Researcher: The surface this antibody Fv covers is a mostly helical face of a bacterial HxlR-family transcriptional regulator. Numbering runs sequentially along each chain.

Target: MLSNGKCPKNILSIKDALEAVEGRWKLLILFSLSTGTKRFKELGREVSWITDKTLSRELKLLESNKLITRKVFDTFPPAVEYTITEHGKSLEKVIEELHYWGLAHRKEVLGK

Starting design: VH: QVQLQESGPGLVKPSETLSLTCTVSGYEHAFFIRFNWIRQPFGKGLEWMGYITSWGRTRFNPSLKNRVTISRDTSKNQFSLKLSSVTAADTAVYYCARYWVLDQEIYWGQGTTVTVSS VL: DIQMTQSPSSLSASVGDRVTITCRASQDTRTRFNWYQQKPGKAPKLLIYYDDIMQSGVPSRFSGSGSGTDYTFTISSLQPEDIATYFCQQIRSYLYTFGGGTKLEIK

Backbone model:
């Protein structure tokens, strides 16, 4: 709350947006899924250095935020696939703006 | 390596629709890709006509008076240009280009000449 | 809309000369500014992006400077193979616009 009683009422929306994409892994998983539907082991191979435990946790978070879907096929053995959603695809414009802001920011900080 | 190749008729009659296709190879679908059409009348500058994204979102140059349509066929790795109601002023070399925003990579086709003549 | 005003429209210079081409954007491009070279009969080639970063394989005699709205492209010592038309481009707006071009010839 700003001391003059004027505070943004919608700071929660910014916090939710940051949580949806923050951390080392969520954007990398979304980039991997941007090239098509994938299984767990494919994602583990494409996202370098992620552990199976971390990948499982991150996929659950992405699914709960409706950025991906998880589909279980009734096959033998059972197959599980992950697909980026339309909501997940809508992040493209947001990330692009963040990228360009980041380039300008790096130039300011590093004198590049 | 990404490669682009334009195809379509080199001659179009006035008032008809110009239609071109760009075939893209060596490319995977990803965020931040824009598939562009750019034209250049002989001896003149470059004019951006529009793009379509990997997800089918389009933007068009409003100076073309809504005559432009761009579409994709992802099963064939193709994107296409339609320019309606052409005149002699639409005679140009037409380029397709794939722009990857994050890496600032742009790959151009060789260009195809389209002449608008009776 | 961001309009790009490029000058001169044509330029004739001798081998070894320093060549300067300017481009002015109607609004801050916010690092979304490029320079292209187009040799006769060829598609354009990206030389410089993010205002002043050289594309791989571009000779060191080429450079870009400026930021925001005012940009300069320089060839420090003109070579015969530099005969081309040079274009600036902005990509900040949803209308990707090019400057009018500068046709460079050797005397």
């Amino acid at each position: 709350m700003l001391s003059n009683g004027k505070c943004p009422k919608n700071i929660l929306s910014i916090k939710d947006a940051l949580e949806a994409v923050e951390g080392r892994w969520k954007l990398l998983i979304l980039f991997s899924l941007s090239t098509g539907t994938k299984r767990f082991k494919e994602l583990g191979r494409e996202v370098s250095w992620i552990t199976d435990k971390t990948l499982s946790r991150e996929l659950k978070l992405l699914e709960s935020n409706k950025l991906i879907t998880r589909k279980v096929f009734d096959t033998f053995p059972p197959a599980v696939e992950y697909t980026i959603t339309e909501h997940g695809k809508s992040l493209e414009k947001v990330i692009e703006e963040l990228h360009y802001w980041g380039l300008a920011h790096r130039k300011e900080v590093l004198g590049k | 390596q990404v490669q682009l190749q334009e195809s379509g008729p080199g001659l179009v009659k006035p008032s008809e629709t110009l239609s071109l296709t760009c075939t893209v190879s060596g490319y995977e679908h990803a965020f931040f890709i824009r598939f562009n059409w750019i034209r250049q009348p002989f001896g003149k500058g470059l004019e951006w006509m529009g793009y379509i994204t990997s997800w089918g979102r389009t933007r068009f140059n409003p100076s073309l008076k809504n005559r432009v349509t761009i579409s994709r066929d992802t099963s064939k790795n193709q994107f296409s240009l339609k320019l309606s109601s052409v005149t002699a002023a639409d005679t140009a070399v037409y380029y397709c280009a794939r722009y990857w925003v994050l890496d600032q990579e742009i790959y151009w086709g060789q260009g195809t000449t389209v002449t608008v003549s009776s | 809309d961001i309009q790009m005003t490029q000058s001169p429209s044509s330029l004739s210079a001798s081998v070894g000369d320093r060549v300067t081409i300017t481009c002015r954007a109607s609004q801050d491009t916010r690092t979304r500014f490029n320079w292209y070279q187009q040799k006769p009969g060829k598609a354009p080639k990206l030389l410089i992006y993010y205002d002043d970063i050289m594309q791989s394989g571009v000779p060191s005699r080429f450079s870009g400077s400026g930021s925001g709205t005012d940009y300069t492209f320089t060839i420090s010592s003109l070579q015969p193979e530099d005969i081309a038309t040079y274009f600036c481009q902005q990509i900040r707006s949803y209308l990707y616009t090019f400057g009018g071009g500068t046709k460079l010839e050797i005397k």

What does that face offer?

Modeller: A hydrophobic patch of target Leu30, Phe31 and Ile95 lies near an acidic stretch of Glu92, Glu96 and Glu97, followed by His99, Tyr100 and Lys107. The heavy chain covers the patch and the light chain the far end. All structures here, and every verdict on whether binding rises, falls or holds, come from computation rather than measurement. Each trial is compared with the parent, the best design so far.

Researcher: Does heavy His29→Leu/Phe31→Tyr represent an improvement in binding?

Modeller: No, a large predicted regression. In CDR-H1, His29 only grazes target Ser34 and Thr35, while heavy Phe31 nestles among target Leu30, Phe31, Ser34, Ile84, Lys89 and Glu92. The variant has no reliable pose. An added hydroxyl may fit poorly there, but the two substitutions cannot be separated.

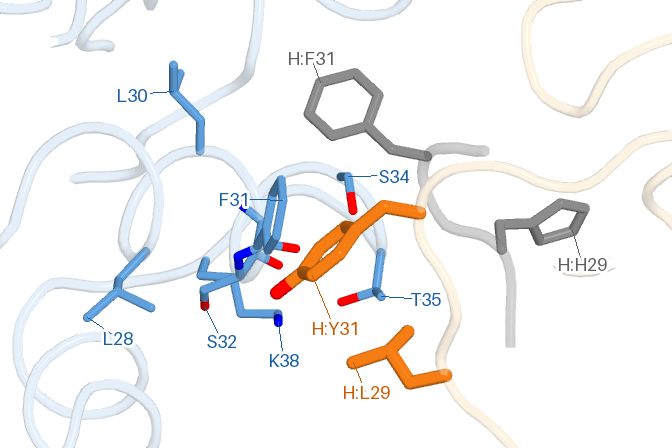
Heavy His29→Leu/Phe31→Tyr on the parent's pose near target Leu30, Phe31 and Ser34, with old side chains gray, new ones orange and target residues blue. Here and below, any dashes link polar atoms that lie close in one sampled model; the discussion ignores those that don't recur across predictions.

Researcher: Briefly: heavy Phe31→Leu/Arg59→Pro and binding?

Modeller: They are predicted to impair it severely, leaving no dependable placement. Leucine offers the patch less surface than a ring. Proline removes a positive charge near target Lys93 but may distort the backbone beside CDR-H2.

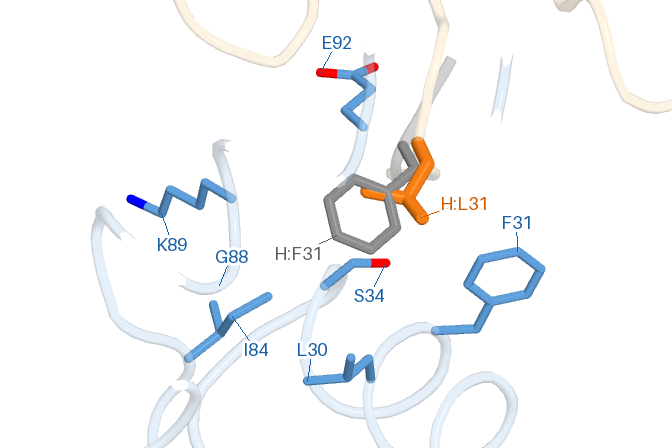
Heavy Phe31→Leu on the parent's pose, among target Leu30, Phe31 and Ile84.

Researcher: Does heavy Trp55→Phe/Leu102→Val tend to improve or spoil binding?

Modeller: It tends to improve predicted binding, and becomes the parent. In CDR-H2, Phe55 gives up tryptophan's hydrogen bond to target Glu92 but rests against Ser34, Lys89 and Glu92. In CDR-H3, Val102 keeps target His99 and loses Phe31, while heavy Val101 loses target Glu96. Smaller side chains may fit more easily, though the contacts do not explain the gain.

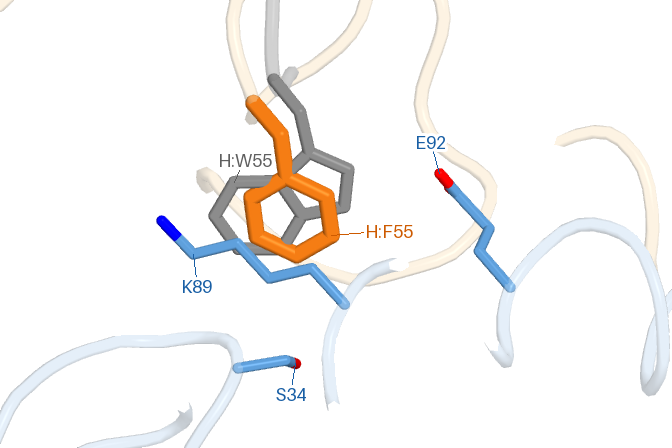
Heavy Trp55→Phe beside target Ser34, Lys89 and Glu92.

Researcher: Which direction does affinity move with heavy Phe31→Lys/Val102→Ser?

Modeller: Steeply downward in the prediction, with no credible pose. Lysine brings charge to the hydrophobic patch, and serine replaces the nonpolar group against target His99. Either could be costly.

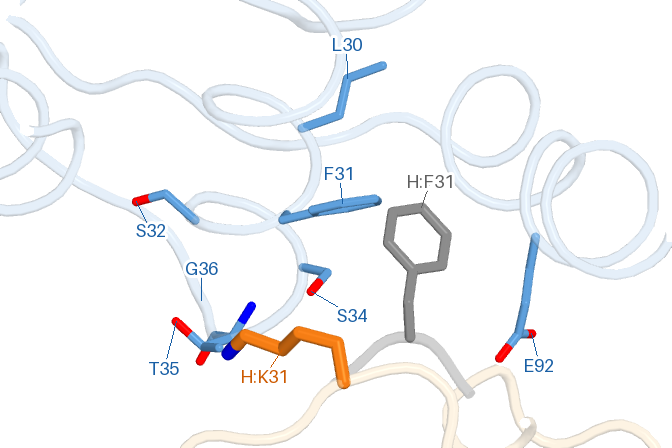
Heavy Phe31→Lys on the parent's pose, near target Leu30, Phe31 and Ser34.

Researcher: What happens to affinity with heavy Thr53→Ser/heavy Ser54→Asp/light Ile91→Thr?

Modeller: Predicted affinity falls sharply, and the pose becomes uncertain. Neither heavy residue has a stable target contact in the parent, and light Ile91 only brushes target Tyr100, so lost contacts explain little. Aspartate near target Glu92 may be repelled.

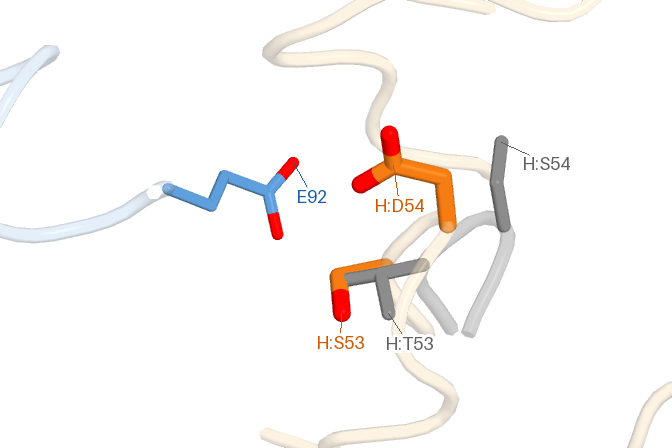
Heavy Thr53→Ser/Ser54→Asp on the parent's pose, near target Glu92.

Researcher: How would you describe the impact of heavy Phe55→Ile/Arg57→Gly?

Modeller: Strongly negative, the predictions suggest, with no trustworthy pose. CDR-H2 gives up both the ring against target Ser34, Lys89 and Glu92 and the arginine that, in this parent, pairs with target Glu86.

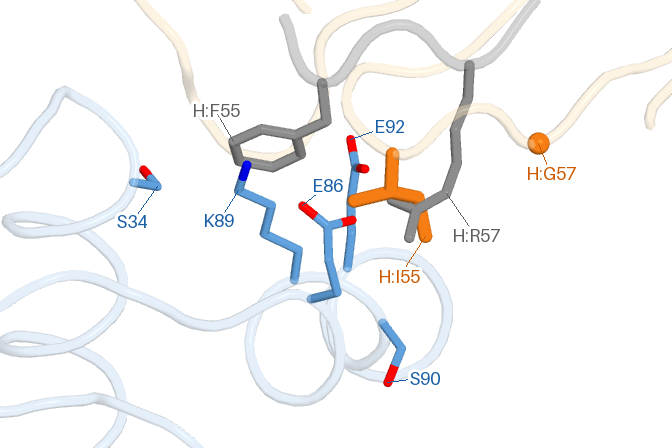
Heavy Phe55→Ile/Arg57→Gly near target Glu86, Lys89 and Glu92.

Researcher: Is heavy Glu28→Ser/His29→Ser/Phe32→Leu an improvement?

Modeller: Yes, a predicted improvement, and the new parent. Position 28 stays clear of the target, and 29 still skims it. Leu32 keeps the backbone hydrogen bond to target Glu92 and the packing with Glu92, Ile95 and Glu96, but loses target Phe31. Heavy Phe31 now reaches target Ile95, perhaps because its neighbour is smaller, though no substitution can take sole credit.

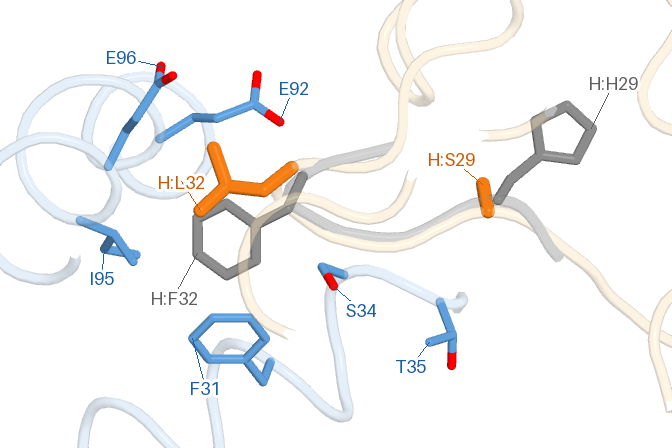
Heavy His29→Ser/Phe32→Leu with target Phe31, Ser34, Glu92 and Ile95.

Researcher: Briefly: heavy Arg34→Lys/Val102→Ser?

Modeller: Modelled binding is impaired. Lys34 retains the salt bridge to target Glu96. Val102 lies against target Phe31 and His99 in this parent, whereas serine hardly reaches His99. The binder shifts, and heavy Phe31 leaves target Leu30 and Ser34 for Leu27. Nonpolar bulk at heavy 102 may help hold the pose.

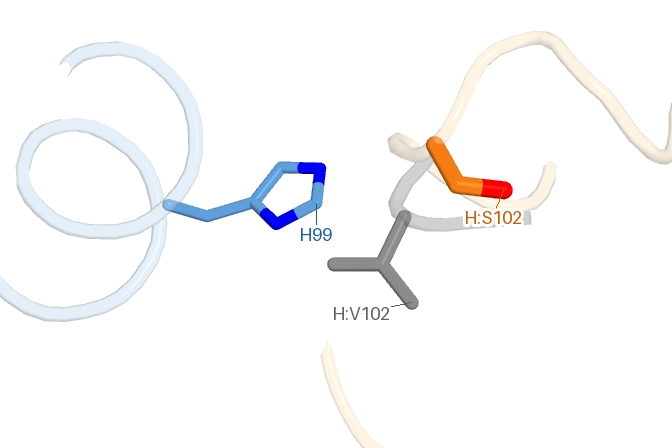
Heavy Val102→Ser beside target His99, with the parent laid onto the variant's pose.

Researcher: Does heavy Arg34→Lys/light Thr29→Val tend to improve or spoil binding?

Modeller: It tends to improve it in the model, and both are carried forward. Lys34 again pairs with target Glu96, and light 29 has no lasting target contact either way. Elsewhere, heavy Thr53 gains a hydrogen bond and heavy Arg57 a salt bridge to target Glu92, and light Asp51 pairs with target Lys107. Credit is unresolved, but the result points to Ser102 as the previous trial's problem.

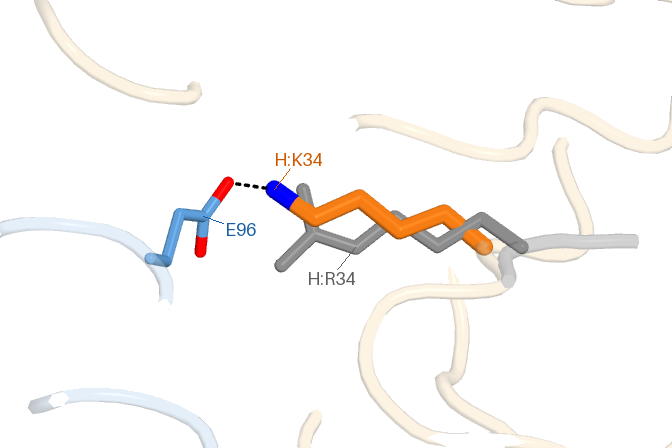
Heavy Arg34→Lys beside target Glu96.

Researcher: Which way does affinity move with heavy Ser29→Asp/Thr53→Ile?

Modeller: Downward, as computed. Position 29 remains marginal. Ile53 still touches target Glu92 but lacks threonine's hydroxyl, so the hydrogen bond goes, as does heavy Arg57's salt bridge to Glu92. That carboxylate appears to want polar partners, though Asp29 may contribute to the loss.

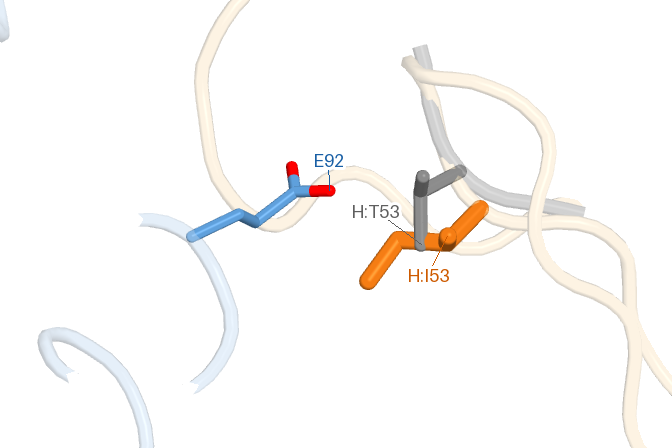
Heavy Thr53→Ile beside target Glu92.

Researcher: What happens to affinity with heavy Ser29→Ala/Ala30→Gly?

Modeller: Predicted affinity holds about steady, so the parent stays. Before and after, both positions just graze target Ser34 and Thr35, and position 30 also Glu92. This rim seems to tolerate small residues.

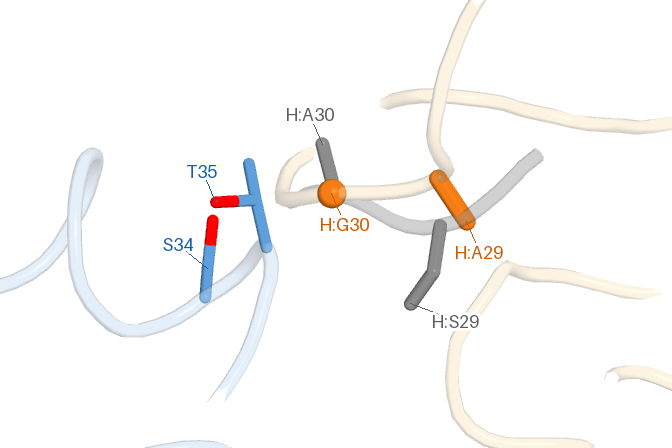
Heavy Ser29→Ala/Ala30→Gly near target Ser34 and Thr35.

Researcher: What is the impact of heavy Arg59→Ala/light Tyr94→Thr?

Modeller: Negligible, by prediction, and neither is kept. Heavy 59 has no consistent contact with either side chain. In CDR-L3, Tyr94 lies against target Glu96 and Glu97 and hydrogen-bonds to Glu97, all of which threonine loses. Those contacts may be worth little, or removing arginine may offset them.

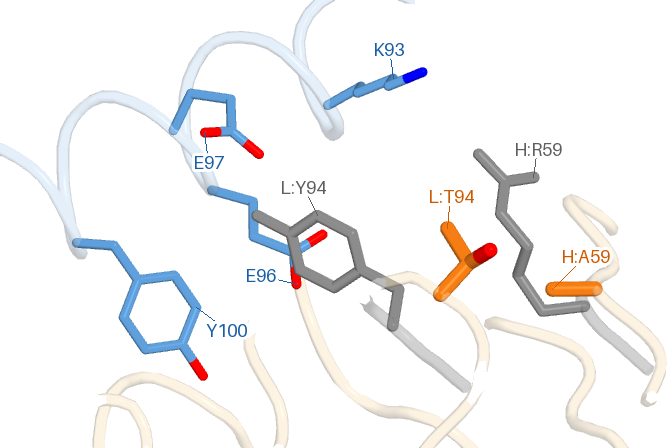
Heavy Arg59→Ala/light Tyr94→Thr near target Lys93, Glu96 and Glu97.

Researcher: Does heavy Phe55→Leu/Arg57→Lys represent an improvement?

Modeller: No, a predicted regression. Leu55 keeps target Lys89 and Glu92 but loses Ser34. Arg57 bridges target Glu92 and Glu96, while lysine holds neither, perhaps lacking the reach and breadth of the guanidinium group. Heavy Thr53's hydrogen bond and light Tyr94's packing with target Glu97 also go, despite a new backbone hydrogen bond from heavy Val101 to target His99.

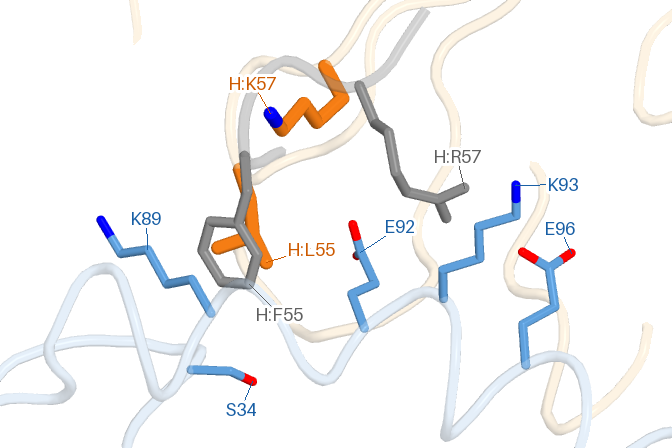
Heavy Phe55→Leu/Arg57→Lys with target Ser34, Lys89, Glu92 and Glu96.

Researcher: Briefly: heavy Tyr27→Ser/Leu32→Arg/Phe55→His?

Modeller: Predicted binding is badly impaired, with no convincing pose. Tyr27 has no stable target contact but may support its loop. Arginine puts charge where Leu32 meets target Ile95, and histidine makes the ring beside target Lys89 more polar. Any of these might be responsible.

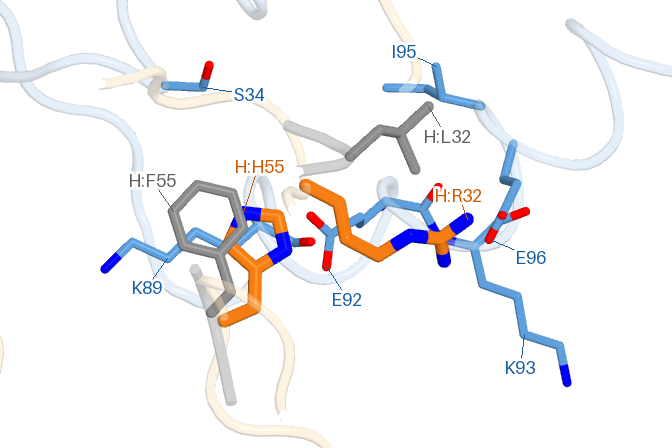
Heavy Leu32→Arg/Phe55→His on the parent's pose, near target Lys89, Glu92 and Ile95.

Researcher: Does heavy Phe31→Leu/light Thr31→Ala tend to improve or spoil binding?

Modeller: It is expected to spoil it greatly. Of the ring's broad contacts, leucine keeps only target Phe31. The binder moves, gaining backbone hydrogen bonds at heavy Ser54 but pulling heavy Leu32 off target Glu92 and heavy Val102 off target Phe31. Light 31 loses just a faint touch on target Lys107, so the missing ring is the likelier cause.

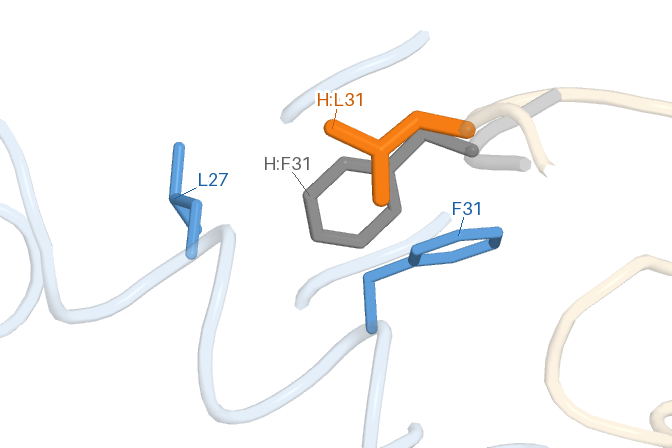
Heavy Phe31→Leu near target Leu27 and Phe31, with the parent laid onto the variant's pose.

Researcher: Where does affinity go with heavy Ser29→Asn/Phe31→Ile/Leu32→Lys?

Modeller: Far downward in the model, and no pose is reliable. Position 29 is peripheral, but the other two cover the hydrophobic patch. Branched isoleucine probably cannot stand in for a flat ring, and lysine brings charge beside target Ile95.

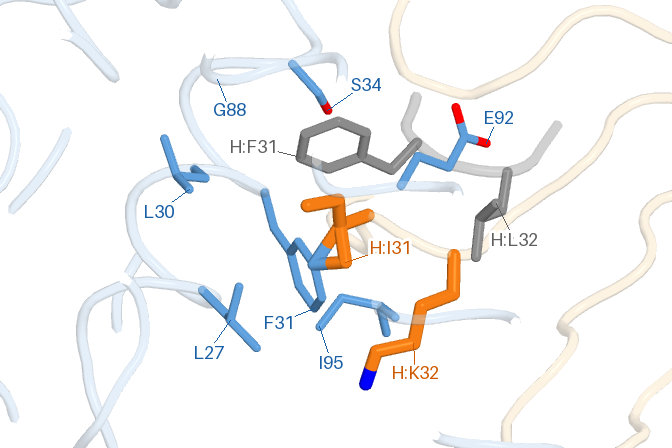
Heavy Phe31→Ile/Leu32→Lys near target Leu30, Phe31 and Ile95.

Researcher: What happens to affinity with heavy Phe31→Tyr/light Tyr94→Thr?

Modeller: Computed affinity falls a long way. Tyr31 keeps only target Phe31 and Ile95, and the pose slips, separating heavy Leu32 from target Glu92, to which heavy Ser54 and Phe55 now make backbone hydrogen bonds. Light Thr94 again loses its contacts, but it was tolerated alongside heavy Ala59. That implicates Tyr31, whose hydroxyl may find no room.

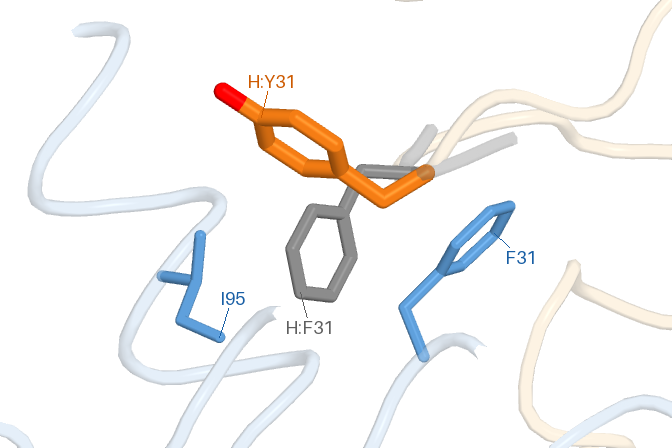
Heavy Phe31→Tyr beside target Phe31 and Ile95, with the parent laid onto the variant's pose.

Researcher: Which design is best overall?

Modeller: The one carrying heavy Glu28→Ser/His29→Ser/Phe32→Leu/Arg34→Lys/Trp55→Phe/Leu102→Val and light Thr29→Val. It is predicted to bind far better than the starting design, with a confidently modelled interface.

Final design: VH: QVQLQESGPGLVKPSETLSLTCTVSGYSSAFLIKFNWIRQPFGKGLEWMGYITSFGRTRFNPSLKNRVTISRDTSKNQFSLKLSSVTAADTAVYYCARYWVVDQEIYWGQGTTVTVSS VL: DIQMTQSPSSLSASVGDRVTITCRASQDVRTRFNWYQQKPGKAPKLLIYYDDIMQSGVPSRFSGSGSGTDYTFTISSLQPEDIATYFCQQIRSYLYTFGGGTKLEIK

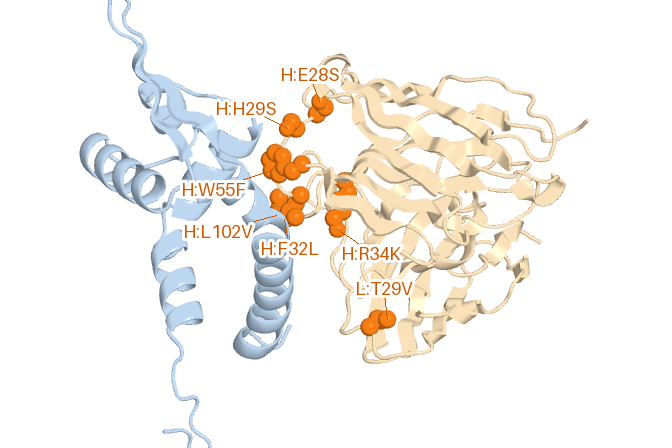
The final complex, with the target pale blue, the binder pale orange and side chains that differ from the start as orange spheres.

Researcher: So what does this target want from a binder?

Modeller: The predictions favor nonpolar cover on the hydrophobic patch: phenylalanine at heavy 31, flanked by leucine at 32 and valine at 102. Every variant replacing heavy Phe31 fares far worse, although none changes it alone. They also favor phenylalanine at heavy 55, against target Ser34 and Lys89.

Target Glu92 and Glu96 suit a hydroxyl at heavy 53, arginine at 57 and lysine at 34. At the far end, light Arg32 pairs with target Glu97, light Tyr50 lies against target Tyr100 and Leu103, and light Asp51 and Asp52 meet target Lys107, though these four are never varied. Heavy 29, 30 and 59 and light 94 look more forgiving.

The predictions disfavor charged or polar side chains on the patch, losing the rings at heavy 31 or 55, and stripping target Glu92 of its polar partners.